# Mutating a minibinder against a putative lactoylglutathione lyase

Target, a putative bacterial lactoylglutathione lyase: MKVTDIAFACYPVTDLRRARRFYEGVLGLKESRFFGEGDKGFVEYDLGSNTLGIGNGAPDWKPSPGGGSVGLEVEDFNAAIASLKQHKCPFRLEPLETPACHMAIISDPDGNSIIIHRRKC

Starting binder: SEEERFFDILKRKAGSIDRQLYLIGRAVFAASKLTGLPIGLDELAQFALDTYLEYKRTGDYARALEEAAKKHPNENIHSLAAYLRMFFP

The two are predicted to dock like this:
């Protein structure tokens, strides 16, 4: 078996309309594909060569603050943090500088953890 | 505060805190609090200093975390180093 790529990453959400307001309105992601009807389905956001998805539709697929996290690379870390604070987005980790990066950890409306990241090199 | 006490201990161990040691100390302390790993402040500060010294030698933060962790038999330090390493693949 030879794995060749990470095809996509995805989060479970409980309220698709609320989640879309966050991912599209707060994070500024643009829908690339939608599967479903009304308030139930799966939304894809293409980000360069990668895809982030969110969805509600599998009964055993539930949000978890202790679950997996995606690192979202942002163009301007300070601008991203200012926007997140303006939208009153909850921080699990306040903005932090390390020798290798700037980072923060936020929560989506369902408690999924998202890493906001900017590499220094 | 606990963070102030951590940095007081770190300053005693290092003599002075430059920007690189400050950034490393902040990252190590923040990760300790986020993970809830039980590590005493003295050992945590020593790990931060060990990481700084390796980083000064090589310029490689990921390797510095790994090498510093080897100096500590505490499994919670090993877990903390692995957690920090995740943020820059």
């Amino acid at each position: 078996m030879k794995v060749t790529d990470i095809a996509f990453a995805c989060y479970p959400v409980t309220d698709l309309r609320r989640a879309r307001r966050f991912y599209e309105g707060v994070l500024g992601l643009k829908e690339s594909r939608f599967f479903g009807e009304g308030d139930k389905g799966f939304v894809e956001y293409d980000l360069g060569s990668n895809t982030l998805g969110i969805g509600n539709g599998a009964p055993d697929w539930k949000p978890s603050p202790g679950g997996g996290s995606v690192g979202l690379e942002v163009e301007d870390f300070n601008a991203a943090i200012a926007s997140l604070k303006q939208h009153k987005c909850p921080f699990r980790l306040e903005p932090l500088e390390t020798p290798a990066c700037h980072m923060a950890i936020i929560s989506d409306p369902d408690g999924n953890s998202i890493i906001i990241h900017r590499r220094k090199c | 505060s606990e963070e102030e006490r951590f940095f007081d201990i770190l300053k005693r161990k290092a003599g002075s805190i430059d920007r690189q040691l400050y950034l490393i100390g902040r990252a190590v302390f923040a990760a300790s609090k986020l993970t809830g790993l039980p590590i005493g402040l003295d050992e945590l500060a020593q790990f931060a200093l060990d990481t700084y010294l390796e980083y000064k030698r090589t310029g490689d933060y990921a390797r510095a975390l790994e090498e510093a962790a080897k100096k500590h038999p505490n499994e919670n330090i090993h877990s903390l180093a692995a957690y920090l390493r995740m943020f820059f693949p």

The site spans target strand residues Leu96, Glu97, Thr98, Met103, Ile105, Ile115 and His117, and loop residues including Leu93, Pro99 and Ala100. The binder has 89 residues, so higher numbers always belong to the target.

All structures and outcomes here are computed, not measured. Each trial mutates the incumbent, the best design so far, and only a predicted improvement replaces it.

## Trial 1: L34Q and F87W

I'm tempted to drop this pair. Would that mean missing a better binder?

Result: No, predicted binding is about the same. In binder helix 2, Gln34 exchanges leucine's contact with target Leu93 for a hydrogen bond to the Arg92 backbone. In helix 5, the bulkier Trp87 trades Ile105 and Ile115 for Leu93 and Leu96. Gains and losses may cancel.

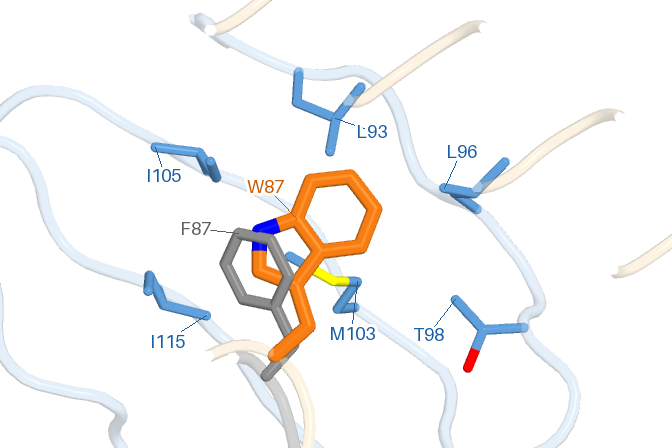
F87W near target Leu93, Leu96, Met103, Ile105 and Ile115, with the old side chain gray, the new orange and the target blue. Dashes in these pictures mark polar contacts in a single prediction; the text counts only contacts that most of the models share.

## Trial 2: L34N and Y61F

After these mutations, how well does the binder bind?

Result: Better, the prediction says, and both carry forward. Asn34 still meets target Leu93. In helix 4, Phe61 adds Thr98 and Ala100 to tyrosine's Pro99 contact. Shedding the hydroxyl may suit this largely nonpolar patch, though neither mutation is tested alone.

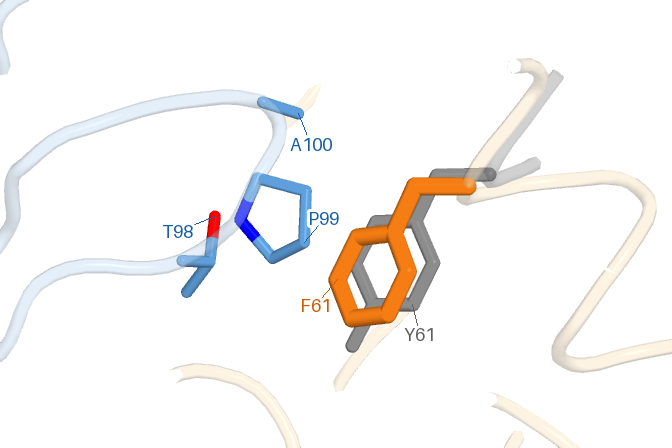
Y61F beside target Thr98, Pro99 and Ala100.

## Trial 3: P89Q

How does P89Q affect the thermodynamic favourability of binding?

Result: It is predicted to rise, giving a new incumbent. The binder's terminal proline has no stable contact, whereas Gln89 makes a backbone hydrogen bond to target His117. Replacing proline frees the backbone and supplies an amide hydrogen, which may explain the gain. Binder Arg26 also reaches Leu96, while Asn34 slips off Leu93.

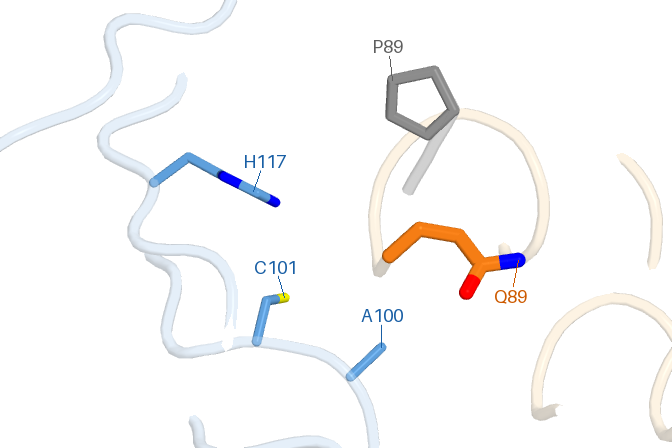
P89Q near target Ala100, Cys101 and His117, with the old binder overlaid on the new pose.

## Trial 4: L23H and Q89L

What is the expected binding outcome of this pair?

Result: Greatly diminished binding is expected. In helix 2, His23 keeps leucine's contact with target Glu97 and adds a hydrogen bond, while Leu89 retains the His117 bond and touches Ala100. However, binder Arg26, Ala27 and Ala30 lose their contacts, suggesting that helix 2 sits less snugly.

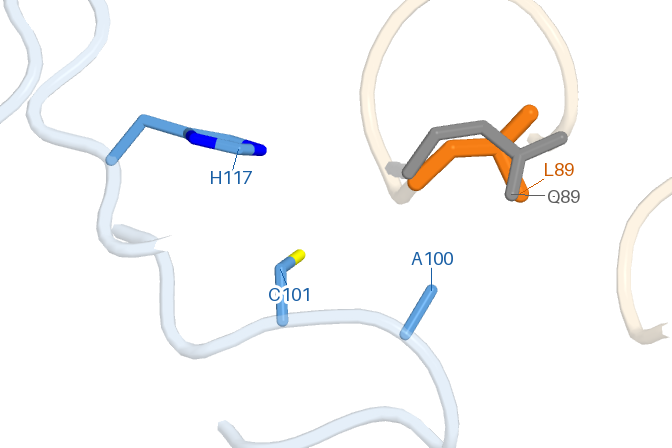
Q89L beside target Ala100, Cys101 and His117.

## Trial 5: R26K

Would R26K bind any differently from the incumbent?

Result: No, essentially no differently in the model. Lysine keeps the positive charge but loses arginine's contact with target Leu96, so that contact appears dispensable.

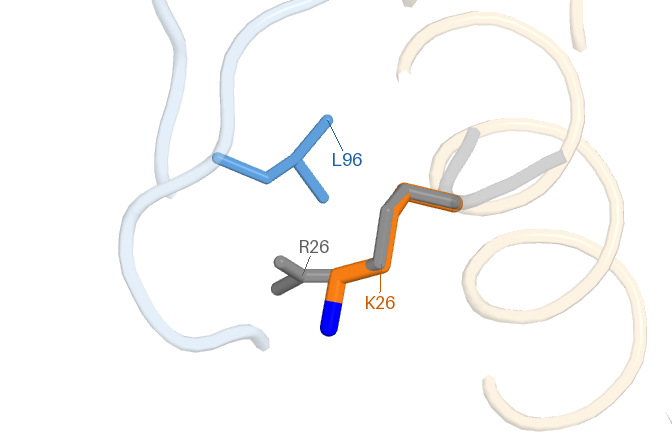
R26K beside target Leu96.

## Trial 6: I24V and N34Q

Would skipping this pair mean missing a better binder?

Result: No, predicted binding declines. The shorter Val24 only grazes target Pro99, which isoleucine rests against, and Gln34 is as peripheral as asparagine. Binder Phe88 also loses Leu93, Leu96 and its Thr98 hydrogen bond, a plausible cost.

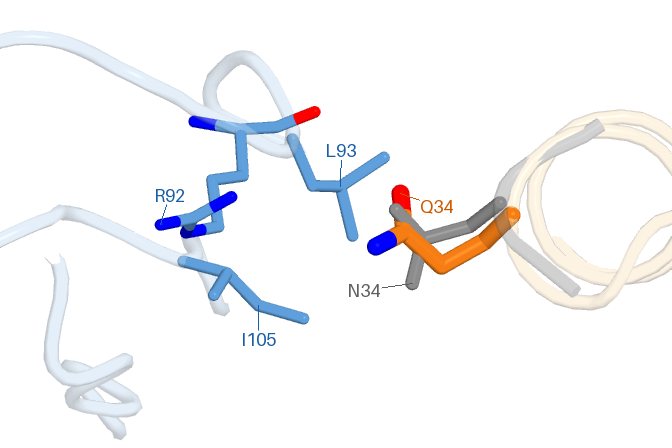
N34Q near target Arg92, Leu93 and Ile105.

## Trial 7: R26F and F61M

How well does the binder bind after these mutations?

Result: Far less well, by prediction. Arg26 and Phe61 meet target Leu96 and Pro99 in the incumbent, but the variant cannot be placed reliably, so contacts cannot explain the drop.

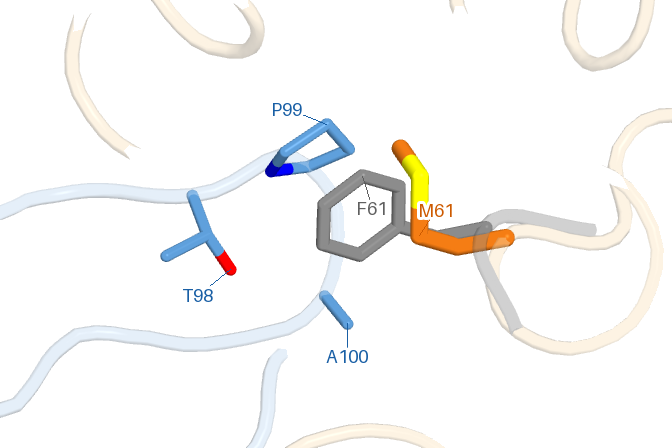
F61M near target Thr98, Pro99 and Ala100, with the variant overlaid on the earlier pose.

## Trial 8: L23N and Y83M

What happens to the favourability of binding with this pair?

Result: The computed favourability falls sharply. Asn23 still touches target Glu97, and Met83 loses tyrosine's marginal contact with Ile105. Binder Ala27 and Ala30 disengage, perhaps because the small, polar asparagine supports helix 2 poorly.

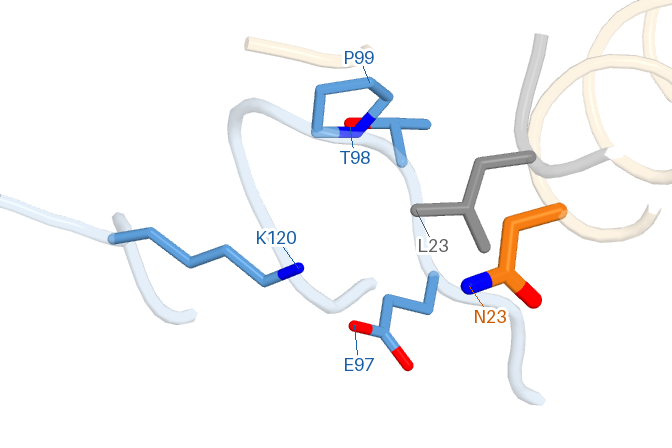
L23N near target Glu97, Thr98, Pro99 and Lys120.

## Trial 9: R26M and F88Y

What binding outcome is expected here?

Result: Weaker binding is predicted. Met26 loses target Leu96. In the binder's tail, Tyr88 keeps phenylalanine's contacts with Leu93, Leu96, Thr98 and Met103. Either the lost charge or a hydroxyl in nonpolar surroundings could be responsible.

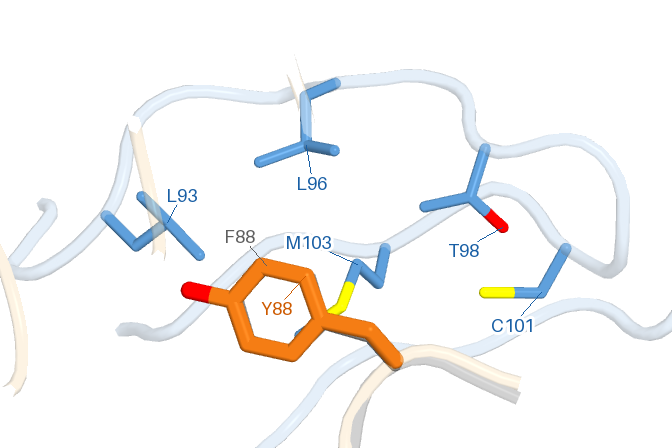
F88Y among target Leu93, Leu96, Thr98 and Met103.

## Trial 10: L23F and F88H

Would this variant bind differently from the incumbent?

Result: Yes, much more weakly in the model. Phe23 stays against target Glu97, but binder Arg19 loses its salt bridge there. The more polar His88 hydrogen-bonds to Thr98 and abandons Leu93, Leu96 and Met103 for Ala100 and Cys101, probably a poor trade for hydrophobic burial.

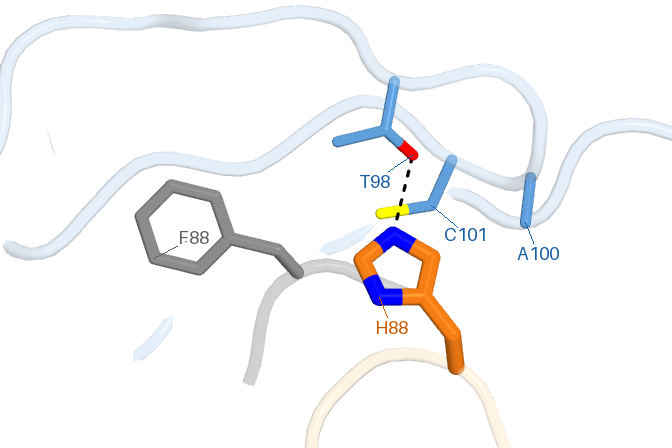
F88H near target Thr98, Ala100 and Cys101, with the old binder overlaid on the new pose.

## Trial 11: R19K and Y55W

If I drop this pair, do I miss a better binder?

Result: No, predicted binding drops steeply. Lys19 fails to keep arginine's salt bridge to target Glu97, so charge alone seems insufficient for that contact. In helix 3, Trp55 still meets Pro99, but its bulk may contribute as binder Arg26 and Ala27 lose contact.

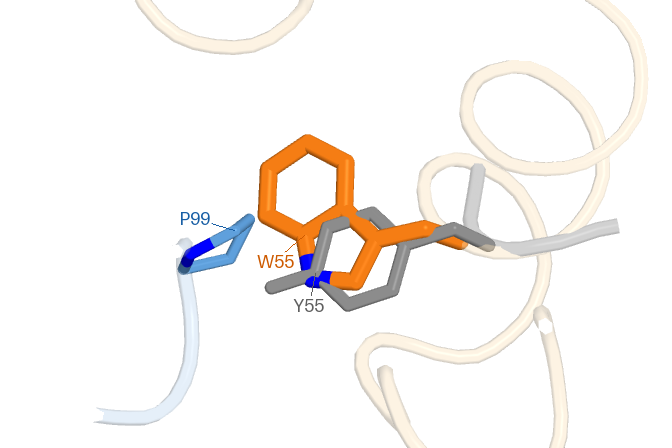
Y55W beside target Pro99.

## Trial 12: Y55K and Q89V

After these mutations, how well does the binder bind?

Result: About as well as before, by prediction. Lys55 lies against target Pro99 as tyrosine does, and Val89 preserves the backbone bond to His117. Neither the ring nor glutamine's side chain appears essential.

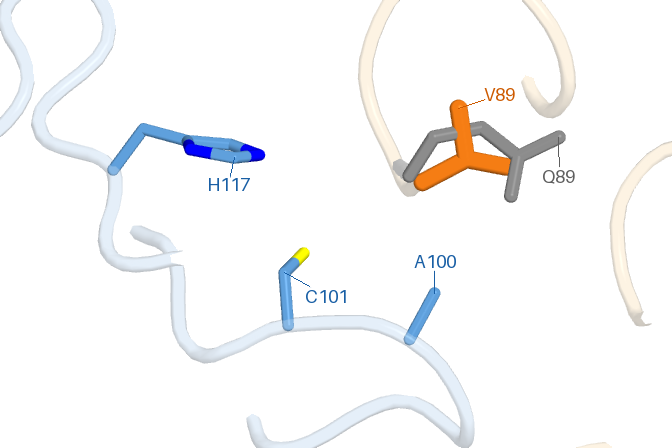
Q89V beside target Ala100, Cys101 and His117.

## Trial 13: R26I

How is the favourability of binding affected by R26I?

Result: It is predicted to fall sharply. Ile26 loses target Leu96, but so does the tolerated lysine. The cause may instead be lost positive charge, or a beta-branched side chain that suits the helix less well.

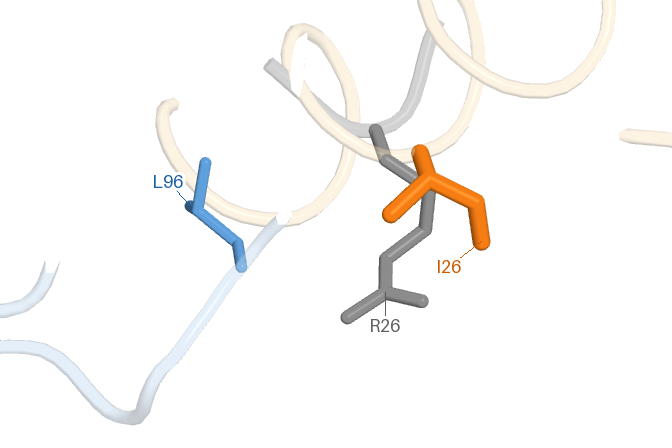
R26I beside target Leu96.

## Trial 14: I24V and F87L

What is the expected outcome of this pair?

Result: Much weaker binding is expected. Val24 and Leu87 keep their contacts with target Pro99 and Ile115, yet binder residues 88 and 89 lose their backbone hydrogen bonds. The smaller side chains may leave the tail less well positioned.

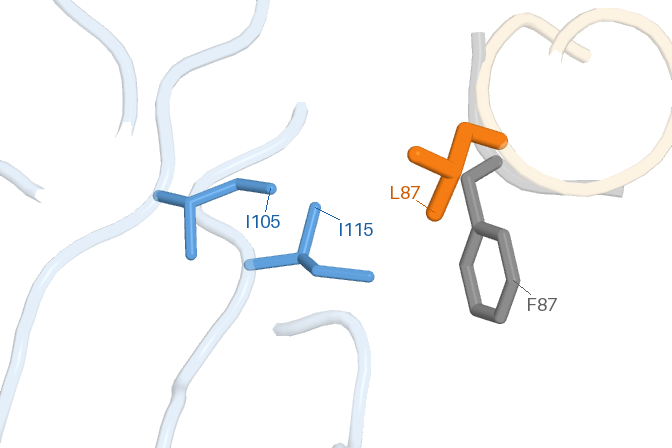
F87L beside target Ile105 and Ile115.

## Trial 15: K11E and N34L

Would these mutations change binding relative to the incumbent?

Result: Yes, predicted binding strengthens, and both carry forward. The restored Leu34 nestles against target Ile105, which asparagine only brushes, a sensible hydrophobic match. Position 11 in helix 1 makes no lasting contact either way, though its charge reversal could contribute.

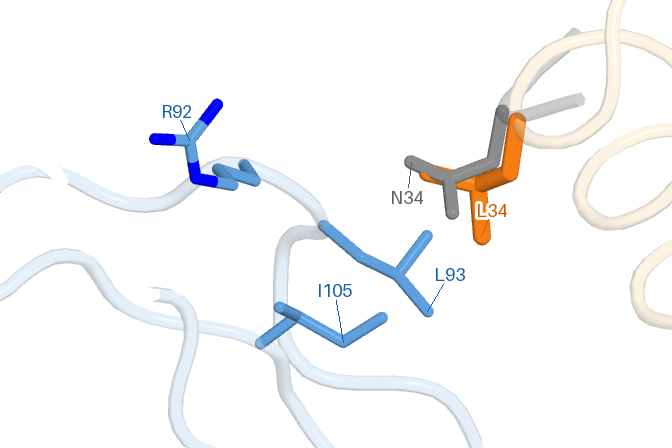
N34L near target Arg92, Leu93 and Ile105.

## Trial 16: R26I and F88Q

Would leaving this pair out mean missing a better binder?

Result: No, modelled binding declines. Ile26 holds target Leu96 this time. Gln88 hydrogen-bonds to Thr98 but gives up Leu93, Leu96 and Met103, and binder Gln89 loses its His117 bond. Either mutation may contribute.

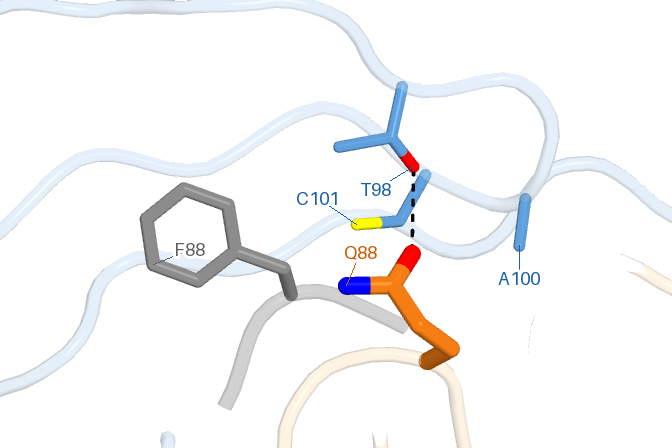
F88Q near target Thr98, Ala100 and Cys101, with the old binder overlaid on the new pose.

## Trial 17: L23T

After L23T, how well does the binder bind?

Result: Less well, the model predicts. Thr23 touches target Thr98 and Pro99 as well as Glu97, while binder Phe61 loses Ala100. Leucine's shape and helix preference may matter more than extra neighbours.

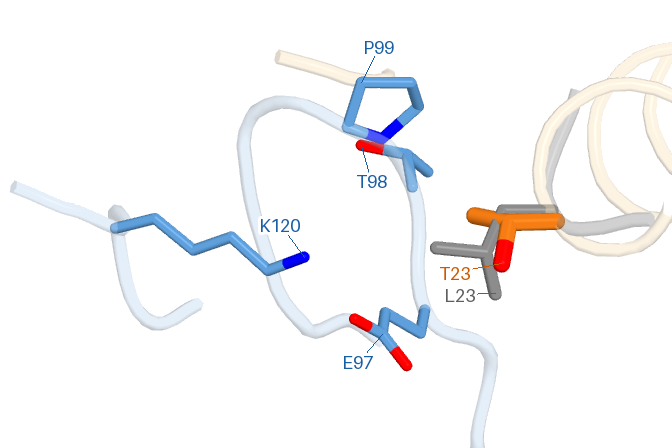
L23T near target Glu97, Thr98, Pro99 and Lys120.

## Trial 18: R19P and L23F

How does this pair affect the favourability of binding?

Result: It falls steeply in the prediction. Pro19 cannot form the salt bridge to target Glu97. Phe23 adds Thr98 to its Glu97 contact, but binder Arg26 leaves Leu96. The missing bridge is one likely cost.

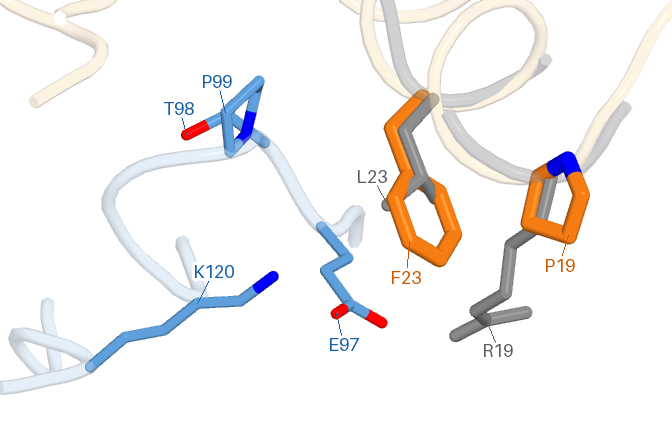
R19P and L23F near target Glu97, Thr98, Pro99 and Lys120.

## The final design

The best design comes from trial 15 and differs from the start by K11E, Y61F and P89Q. It is predicted to bind far better, with a confidently modelled interface.

Final binder: SEEERFFDILERKAGSIDRQLYLIGRAVFAASKLTGLPIGLDELAQFALDTYLEYKRTGDFARALEEAAKKHPNENIHSLAAYLRMFFQ

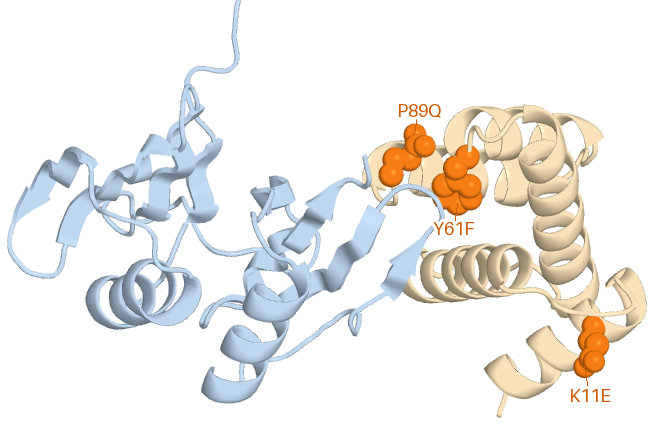
The final complex, with the target pale blue, the binder pale orange and side chains that differ from the start as orange spheres.

## What does this target want?

Along binder helix 2, the predictions favour Arg19 paired with target Glu97, Leu23 beside it, a long basic residue at 26, and Leu34 against Ile105. Target Pro99 is surrounded by binder Ile24, Phe61 and position 55, where tyrosine or lysine can serve.

At the binder's end, they favour Phe87 against target Ile115, Phe88 among Leu93, Leu96 and Met103, and a residue at 89 whose backbone can bond to His117.

They argue against threonine at 23, isoleucine at 26 and proline at 89. On evidence from paired mutations only, they also discourage replacing Arg19, shortening Ile24 or making position 88 more polar.